# Reading a Nanobody Interface, Substitution by Substitution

The surface this nanobody covers is mostly the target's C-terminal tail, a loop in which acidic residues flank a short hydrophobic stretch, together with part of a neighbouring helix. The target is immunity protein 51 of a polymorphic toxin system from Stackebrandtia.

Target sequence: MTDTSQNKGFTHVKMVTGGHGSSIILSAGGPADAHLAGVFAEFGLEGSGYDWQSAVAGRLALDGTGVPDGVAFDSEAGMFCAYGSDTSGLLRIGAVVEGRLADAESLRAALTEVREKDLWAD

Starting nanobody: QVQLVESGGGLVQTGGSLRLSCAASGRTDSLKAIGWFRQAPGKEREFVSSIRWRRGSTFYANSVKGRFTISRDNAKNTVYLQMNSLKAEDTAVYYCAALRKGKYTEEEGNEYAYWGQGTQVTVSS

Predicted starting complex, target first:
């Protein structure tokens, strides 16, 4: 089985494809998201992979959507992870992560929605 | 790993009260919630109540709202289920279970990674 990393359209997010579907991955608490630590701290968060999962859920709720049917989460403290068979849904999740990486105000809005709607992964 | 030990079950009359305890140990920093489930003979296991480990939010099945209260003692890593106004239909084995971080469906027993051994509650007239 060949594990292929693809970054088409992504700056920091990685898409990994294997025999059982694809994954969207971001390493949490490293160089890619260091500039956002203050935003997470406003919510009492450390910026873990679980906190990124919460932020994704919050942004999807703001967009009026939910998690795509073919997508599940497998995040850890050091890594956000979404996976599944729905490639287009996973690409949208990747774009949601990249958008929050690029825009601290957008991340803050997503986390505000998490707080208001109880969308915490932890 | 997380280990869960229930206690406090027993025989009680209809209208009476019992308090169940669930002592958690191990990697409790990995937990989102502790839940209580119950299973009566010949029935499927059903959700009773849950409490968020860090956030403290509580959730209840409709059949127990107003009668049961879930709480947590942070100093002892122990979750309690106070059961008041007990009815015959509350007779069951009660299990505590732990939901890991990243999971969302607190009513679904198959989402819970760790389970206690169970404690019998029998409500008699």
């Amino acid at each position: 089985m060949t594990d292929t990393s693809q970054n088409k359209g992504f700056t920091h997010v990685k898409m990994v494809t294997g025999g059982h579907g694809s994954s969207i991955i971001l390493s949490a608490g490293g160089p890619a998201d260091a500039h956002l630590a203050g935003v997470f701290a406003e919510f009492g968060l450390e910026g873990s992979g679980y906190d990124w999962q919460s932020a994704v859920a919050g942004r999807l709720a703001l967009d009026g959507t939910g998690v795509p049917d073919g997508v599940a989460f497998d995040s850890e403290a050091g890594m956000f992870c979404a996976y599944g068979s729905d490639t287009s849904g996973l690409l949208r999740i990747g774009a949601v992560v990249e958008g929050r990486l690029a825009d601290a105000e957008s991340l803050r809005a997503a986390l505000t929605e998490v707080r208001e709607k109880d969308l915490w992964a932890d | 790993q997380v280990q869960l030990v229930e206690s406090g079950g027993g025989l009680v009359q209809t209208g009476g009260s019992l308090r169940l305890s669930c002592a958690a140990s191990g990697r409790t920093d990995s937990l989102k919630a502790i839940g209580w489930f119950r299973q009566a003979p010949g029935k499927e296991r059903e959700f009773v109540s849950s409490i968020r480990w860090r956030r403290g939010s509580t959730f209840y099945a409709n059949s127990v709202k107003g009668r049961f209260t879930i709480s947590r003692d942070n100093a002892k890593n122990t979750v309690y289920l106070q059961m008041n106004s007990l009815k015959a239909e509350d007779t069951a084995v009660y299990y505590c279970a732990a939901l890991r971080k990243g999971k969302y469906t607190e009513e679904e027993g198959n989402e819970y990674a760790y389970w206690g051994q169970g404690t019998q509650v029998t409500v008699s007239s």

All structures and outcomes here are computed rather than measured, with each substitution judged by how a predictive model rates the interface. Numbering is sequential along each chain and follows no antibody scheme.

At the start, the binder's K32 in CDR1 hydrogen-bonds to the backbone of target W120. In CDR2, R52 and R55 pair with target D118 and D122, while K101, G102 and Y104 of CDR3 meet the tail and helix. Each step modifies the best nanobody so far, called the template, and only an improvement replaces it.

## Step 1: R55M

Q: R55 rests against target W120 and forms a salt bridge with target D122. What happens with methionine there?

A: Predicted affinity falls sharply, and the nanobody cannot be placed reliably. Methionine is long but neutral, which suggests that the charge matters.

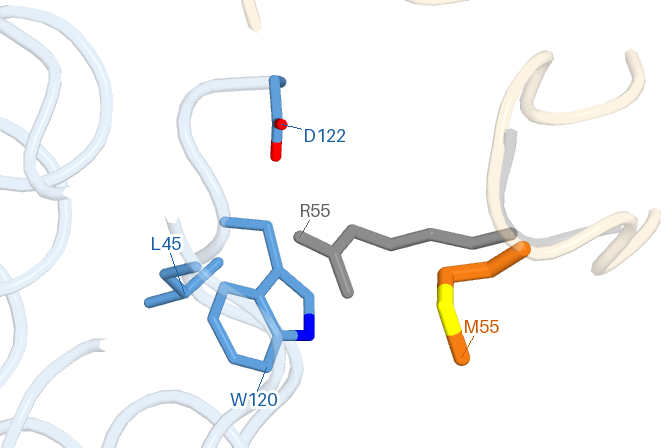
R55M overlaid on the template's pose, with the old side chain gray, the new one orange and target L45, W120 and D122 blue. Throughout, dashed lines are the polar contacts of just the one model drawn; the text follows the consensus of the predictions, so the two can differ.

## Step 2: R55Y

Q: How does tyrosine fare in place of the same arginine, beside target W120 and D122?

A: It underperforms in silico. The ring only grazes target L45, W120 and D122, and although binder K101 gains a salt bridge to D122, this apparently does not make up for the arginine.

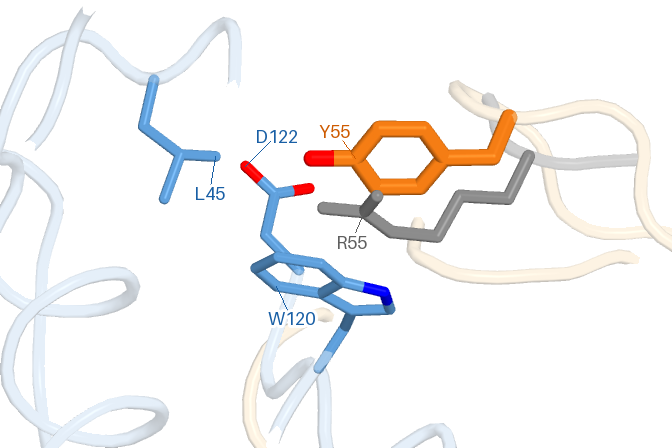
R55Y beside target L45, W120 and D122.

## Step 3: D29F, W53L, R100G, T105R

Q: D29 in CDR1, W53 in CDR2, and R100 and T105 in CDR3 make no lasting target contact. What if they become phenylalanine, leucine, glycine and arginine?

A: The variant scores about level with the template and is set aside. The new residues also stay off the target, and added hydrogen bonds from binder R52 and S57 to target D118 bring no net gain.

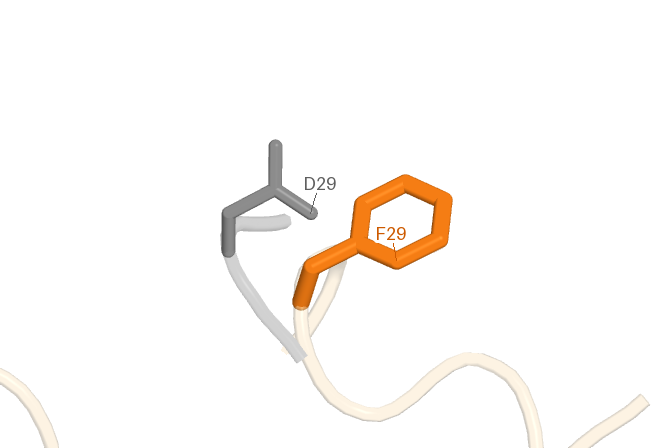
D29F, with no target residue near enough to draw.

## Step 4: Y104W

Q: Y104 lies on target L119, W120 and A121 and hydrogen-bonds to the L119 backbone. What does tryptophan do here?

A: Predicted affinity rises, and Y104W enters the template. The larger ring still touches target L119 and reaches target A57, V67 and F73, plausibly burying more hydrophobic surface. Binder R52 and S57 also gain hydrogen bonds to target D118, and R100 pairs with target D74.

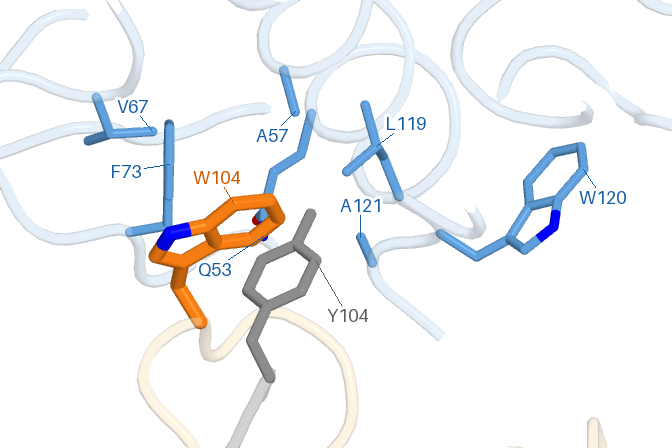
Y104W among target Q53, A57, V67, F73, L119, W120 and A121.

## Step 5: K101E

Q: K101 in CDR3 leans on target Y50 and D122. What follows when glutamate reverses its charge?

A: The result is a far poorer predicted binder, with no dependable docking arrangement. Repulsion from the acidic target D122 is the likely cause.

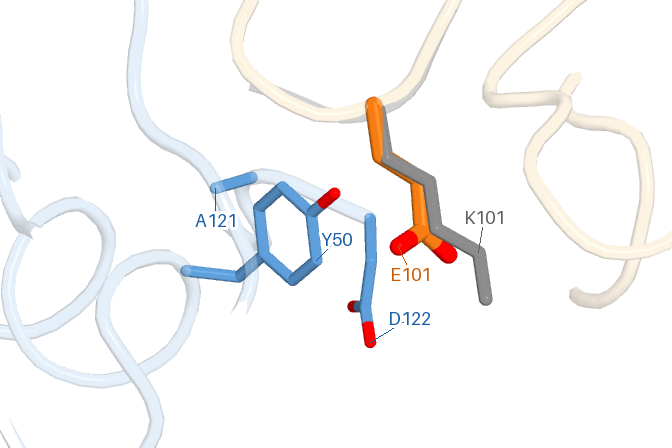
K101E overlaid on the template's pose, near target Y50, A121 and D122.

## Step 6: E106D

Q: E106 in CDR3 has no consistent partner on the target. What is the effect of shortening it to aspartate?

A: It scores far below the template. D106 has no partner either, yet binder S57, R100 and K103 lose their polar links to target D118, D74 and Q53, respectively. The loop may shift, though nothing in this residue's own contacts says why.

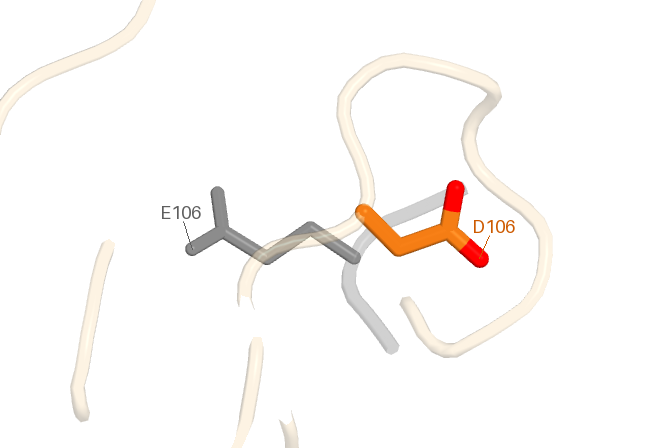
E106D, with no target residue within drawing distance.

## Step 7: R52Q, R54K, S57T, K101G

Q: In CDR2, R52 and S57 bond to target D118 and R54 pairs with target D122, while K101 touches target Y50 and D122. Suppose R52 becomes glutamine, R54 lysine, S57 threonine and K101 glycine: what then?

A: Predicted affinity drops steeply, and the binder's placement becomes uncertain. Removing positive charge opposite the acidic tail is a reasonable explanation, but no single substitution can be blamed.

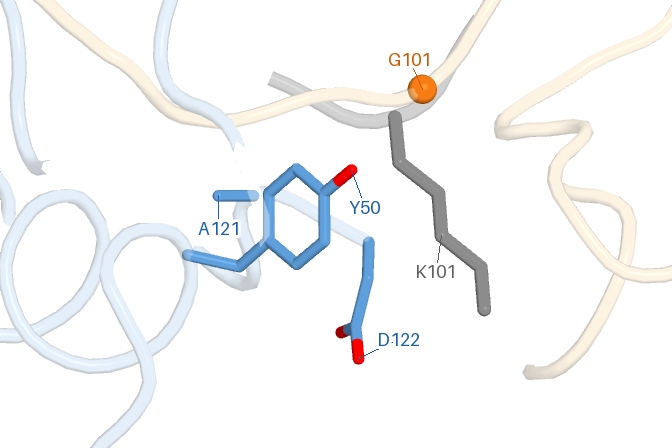
K101G overlaid on the template's pose, beside target Y50, A121 and D122.

## Step 8: G102A

Q: The backbone of G102 in CDR3 hydrogen-bonds to that of target A121. What does adding alanine's methyl group do?

A: It is expected to hurt badly, and no trustworthy complex emerges. Such a close backbone approach probably leaves no room for a side chain, or needs a bend that glycine adopts most easily.

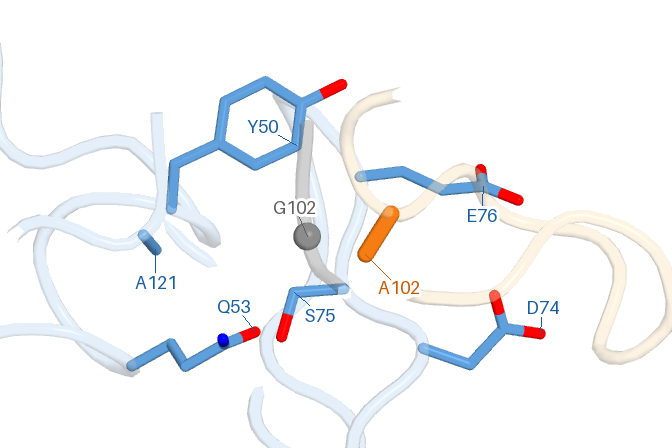
G102A overlaid on the template's pose, among target Y50, Q53, D74, S75, E76 and A121.

## Step 9: D29F

Q: D29 in CDR1 still has no steady hold on the target. How does phenylalanine do on its own?

A: It underperforms heavily in silico, leaving the binding geometry unresolved. The contacts do not explain this. The same substitution appears without net cost in step 3, so its effect seems to depend on the surrounding sequence.

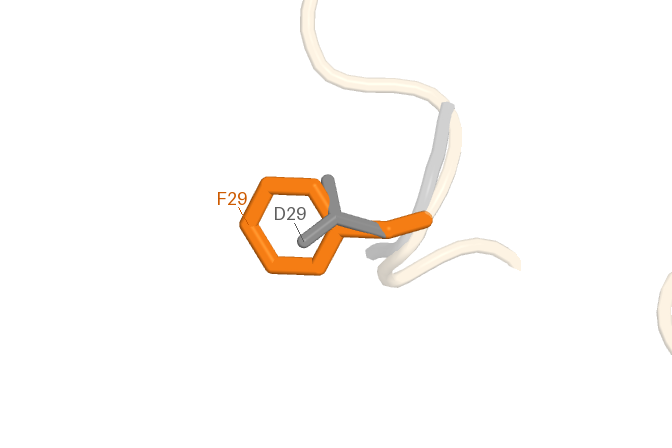
D29F overlaid on the template's pose, with no target residue close enough to show.

## Step 10: S57K

Q: S57 in CDR2 hydrogen-bonds to target D118. What changes with lysine?

A: This variant outperforms the template in silico and replaces it. K57 forms a salt bridge with target D118, plausibly a better match for the acid. Rearrangement nearby may contribute: binder R54 reaches target G44 and E46, and R55 trades its salt bridge with target D122 for a bond to that residue's backbone. Meanwhile, R52 releases the backbone of target D118, and R100 releases target D74.

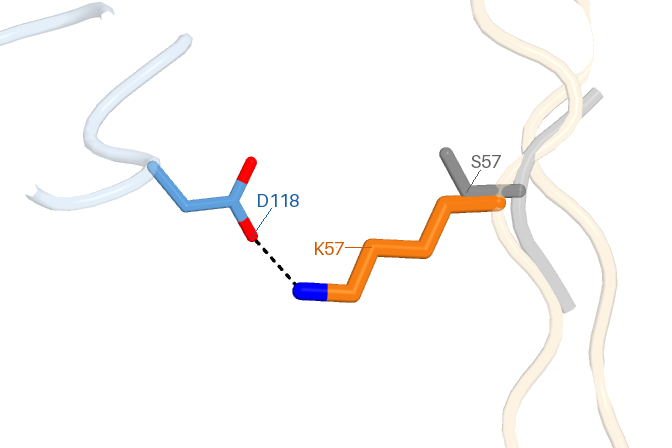
S57K beside target D118, with the earlier binder overlaid on the new pose.

## Step 11: K101R

Q: K101 now sits against target Y50 and D122 and forms a salt bridge with the latter. How does arginine compare?

A: It scores below the template. R101 makes the same contacts, but binder R54 loses target G44 and E46, and W104 loses its bond to the backbone of target W120. The bulkier group may unsettle its neighbours in this particular sequence.

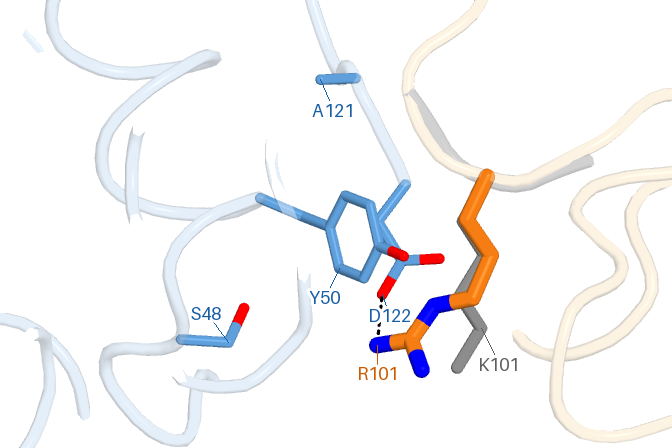
K101R near target S48, Y50, A121 and D122.

## Step 12: E111K

Q: E111 in CDR3 makes no persistent target contact. What comes of switching it to lysine?

A: Predicted affinity falls a long way. K111 stays clear of the target, while binder R54 loses target E46 and R55 returns from the backbone of target D122 to a salt bridge. These shifts hardly explain so large a drop.

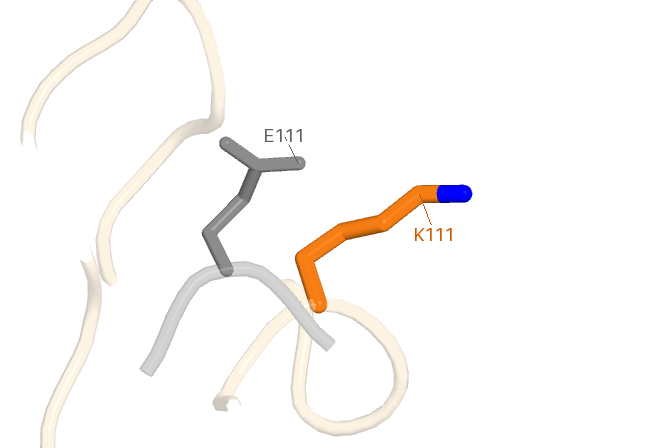
E111K, with no target residue near enough to appear.

## Step 13: W104Y

Q: W104 contacts target Q53, A57, F73, L119 and A121, and bonds to the backbones of target L119 and W120. What if tyrosine returns?

A: Predicted affinity is essentially unchanged, and the template keeps tryptophan. Y104 settles on target L119, W120 and A121. The advantage of the larger ring in step 4 thus seems conditional, fading once binder K57 is present.

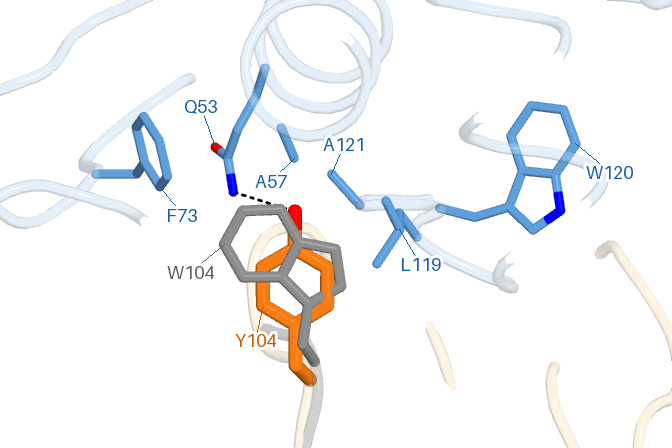
W104Y among target Q53, A57, F73, L119, W120 and A121.

## Step 14: G102Y

Q: G102 uses its backbone to hydrogen-bond with target Q53 and A121. How does tyrosine fare there?

A: It makes a much poorer predicted binder, with no settled position on the target. As with alanine, crowding or backbone strain is the likely problem.

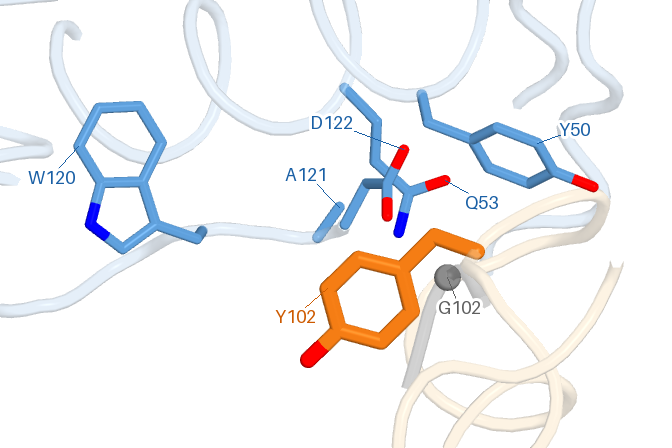
G102Y overlaid on the template's pose, with target Y50, Q53, W120, A121 and D122.

## Step 15: R54L, K57L, G102A, K103A

Q: R54 engages target G44, E46 and D122, and K57 pairs with target D118. G102 bonds to target Q53 and A121, while K103 brushes target W120 and A121. What happens with leucines at the CDR2 pair and alanines at the CDR3 pair?

A: The set scores far below the template and yields no convincing complex. Lost charge pairing may contribute, but G102A is damaging alone in step 8, so little can be concluded about the others.

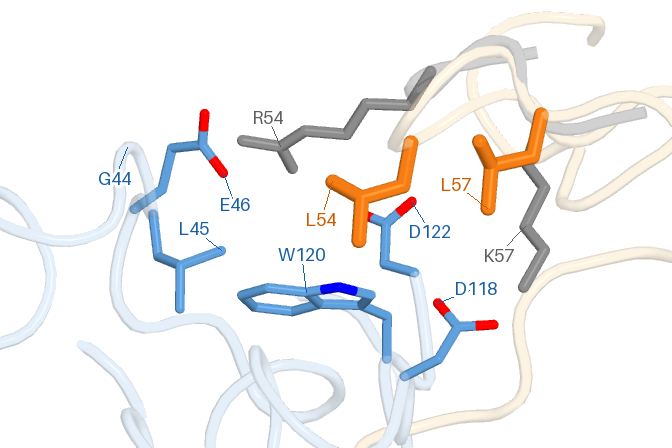
R54L and K57L overlaid on the template's pose, near target G44, L45, E46, D118, W120 and D122.

## Step 16: K57S, R100E, W104Y, E107R

Q: K57 pairs with target D118 and W104 spans the target's tail and helix, while R100 and E107 in CDR3 lack steady partners. What if serine and tyrosine return, and the latter two swap charges?

A: Together they are expected to hurt greatly. Y104 lies along the tail, but S57, E100 and R107 find no lasting contact. Binder R54 loses target G44 and E46, and K101 loses its salt bridge to target D122 as R55 gains one. A weakened charge network may be responsible, though the substitutions cannot be separated.

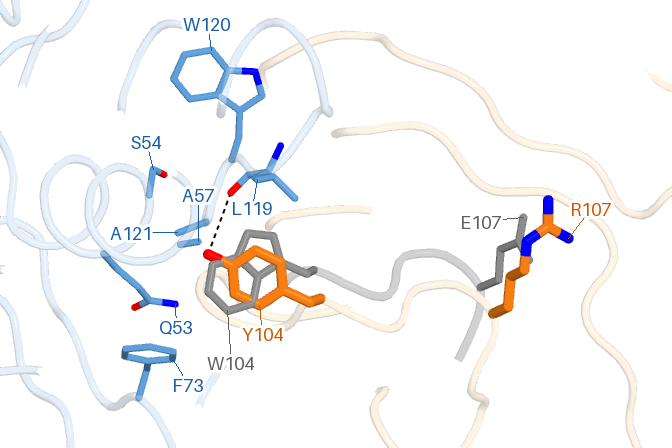
W104Y and E107R with target Q53, S54, A57, F73, L119, W120 and A121.

## Step 17: K57S, K101R, T105G, E111K

Q: K57 pairs with target D118, K101 meets target Y50 and D122, and T105 and E111 in CDR3 have no regular contact. What do serine, arginine, glycine and lysine do in their places?

A: The combination is a better predicted binder and becomes the template. R101 preserves the lysine's contacts, while S57, G105 and K111 make no steady ones. Binder R54 loses target G44 and E46, and W104 no longer rests on target L119, so the contacts do not explain the gain. K101R and E111K each underperform alone; glycine might let CDR3 accommodate them, but T105G is never tested separately.

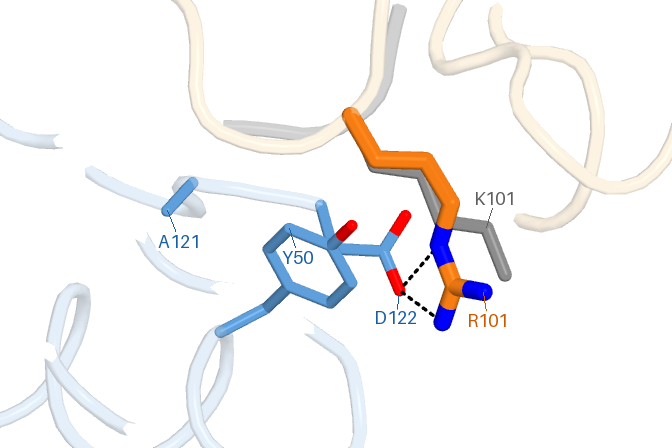
K101R beside target Y50, A121 and D122.

## The resulting design and the target's preferences

The best design overall comes from step 17 and scores far above the start. It carries K101R, Y104W, T105G and E111K, with position 57 back to serine.

Final nanobody: QVQLVESGGGLVQTGGSLRLSCAASGRTDSLKAIGWFRQAPGKEREFVSSIRWRRGSTFYANSVKGRFTISRDNAKNTVYLQMNSLKAEDTAVYYCAALRRGKWGEEEGNKYAYWGQGTQVTVSS

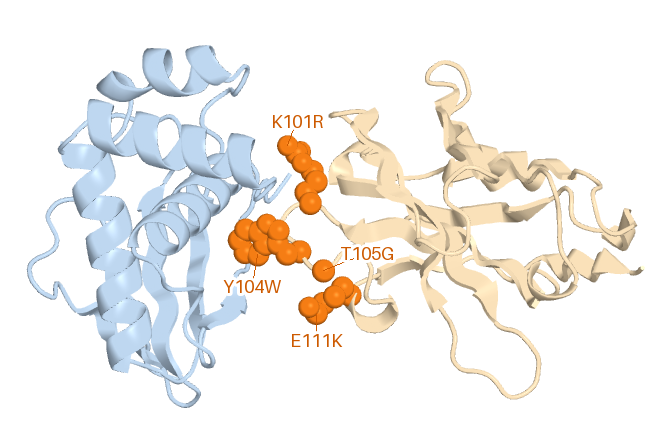
The whole final complex, with the target pale blue, the binder pale orange and side chains that differ from the start as orange spheres.

The predictions favor positive side chains around the target's acidic tail. Binder R52 pairs with target D118, while R54, R55 and a basic residue at 101 gather around target D122, with lysine or arginine preferred at 101 according to context. Binder K32, never varied, holds the backbone of target W120.

They also favor glycine at binder position 102, bonding through its backbone to target Q53 and A121, and an aromatic ring at 104. Tryptophan there reaches target A57 and F73, although tyrosine can match it.

What they disfavor is an acid at binder position 101, methionine or tyrosine at 55, and a side chain at 102. Binder positions without steady contacts, such as 29, 106 and 111, cannot be assumed free to change, and substitutions there are best judged within the full sequence.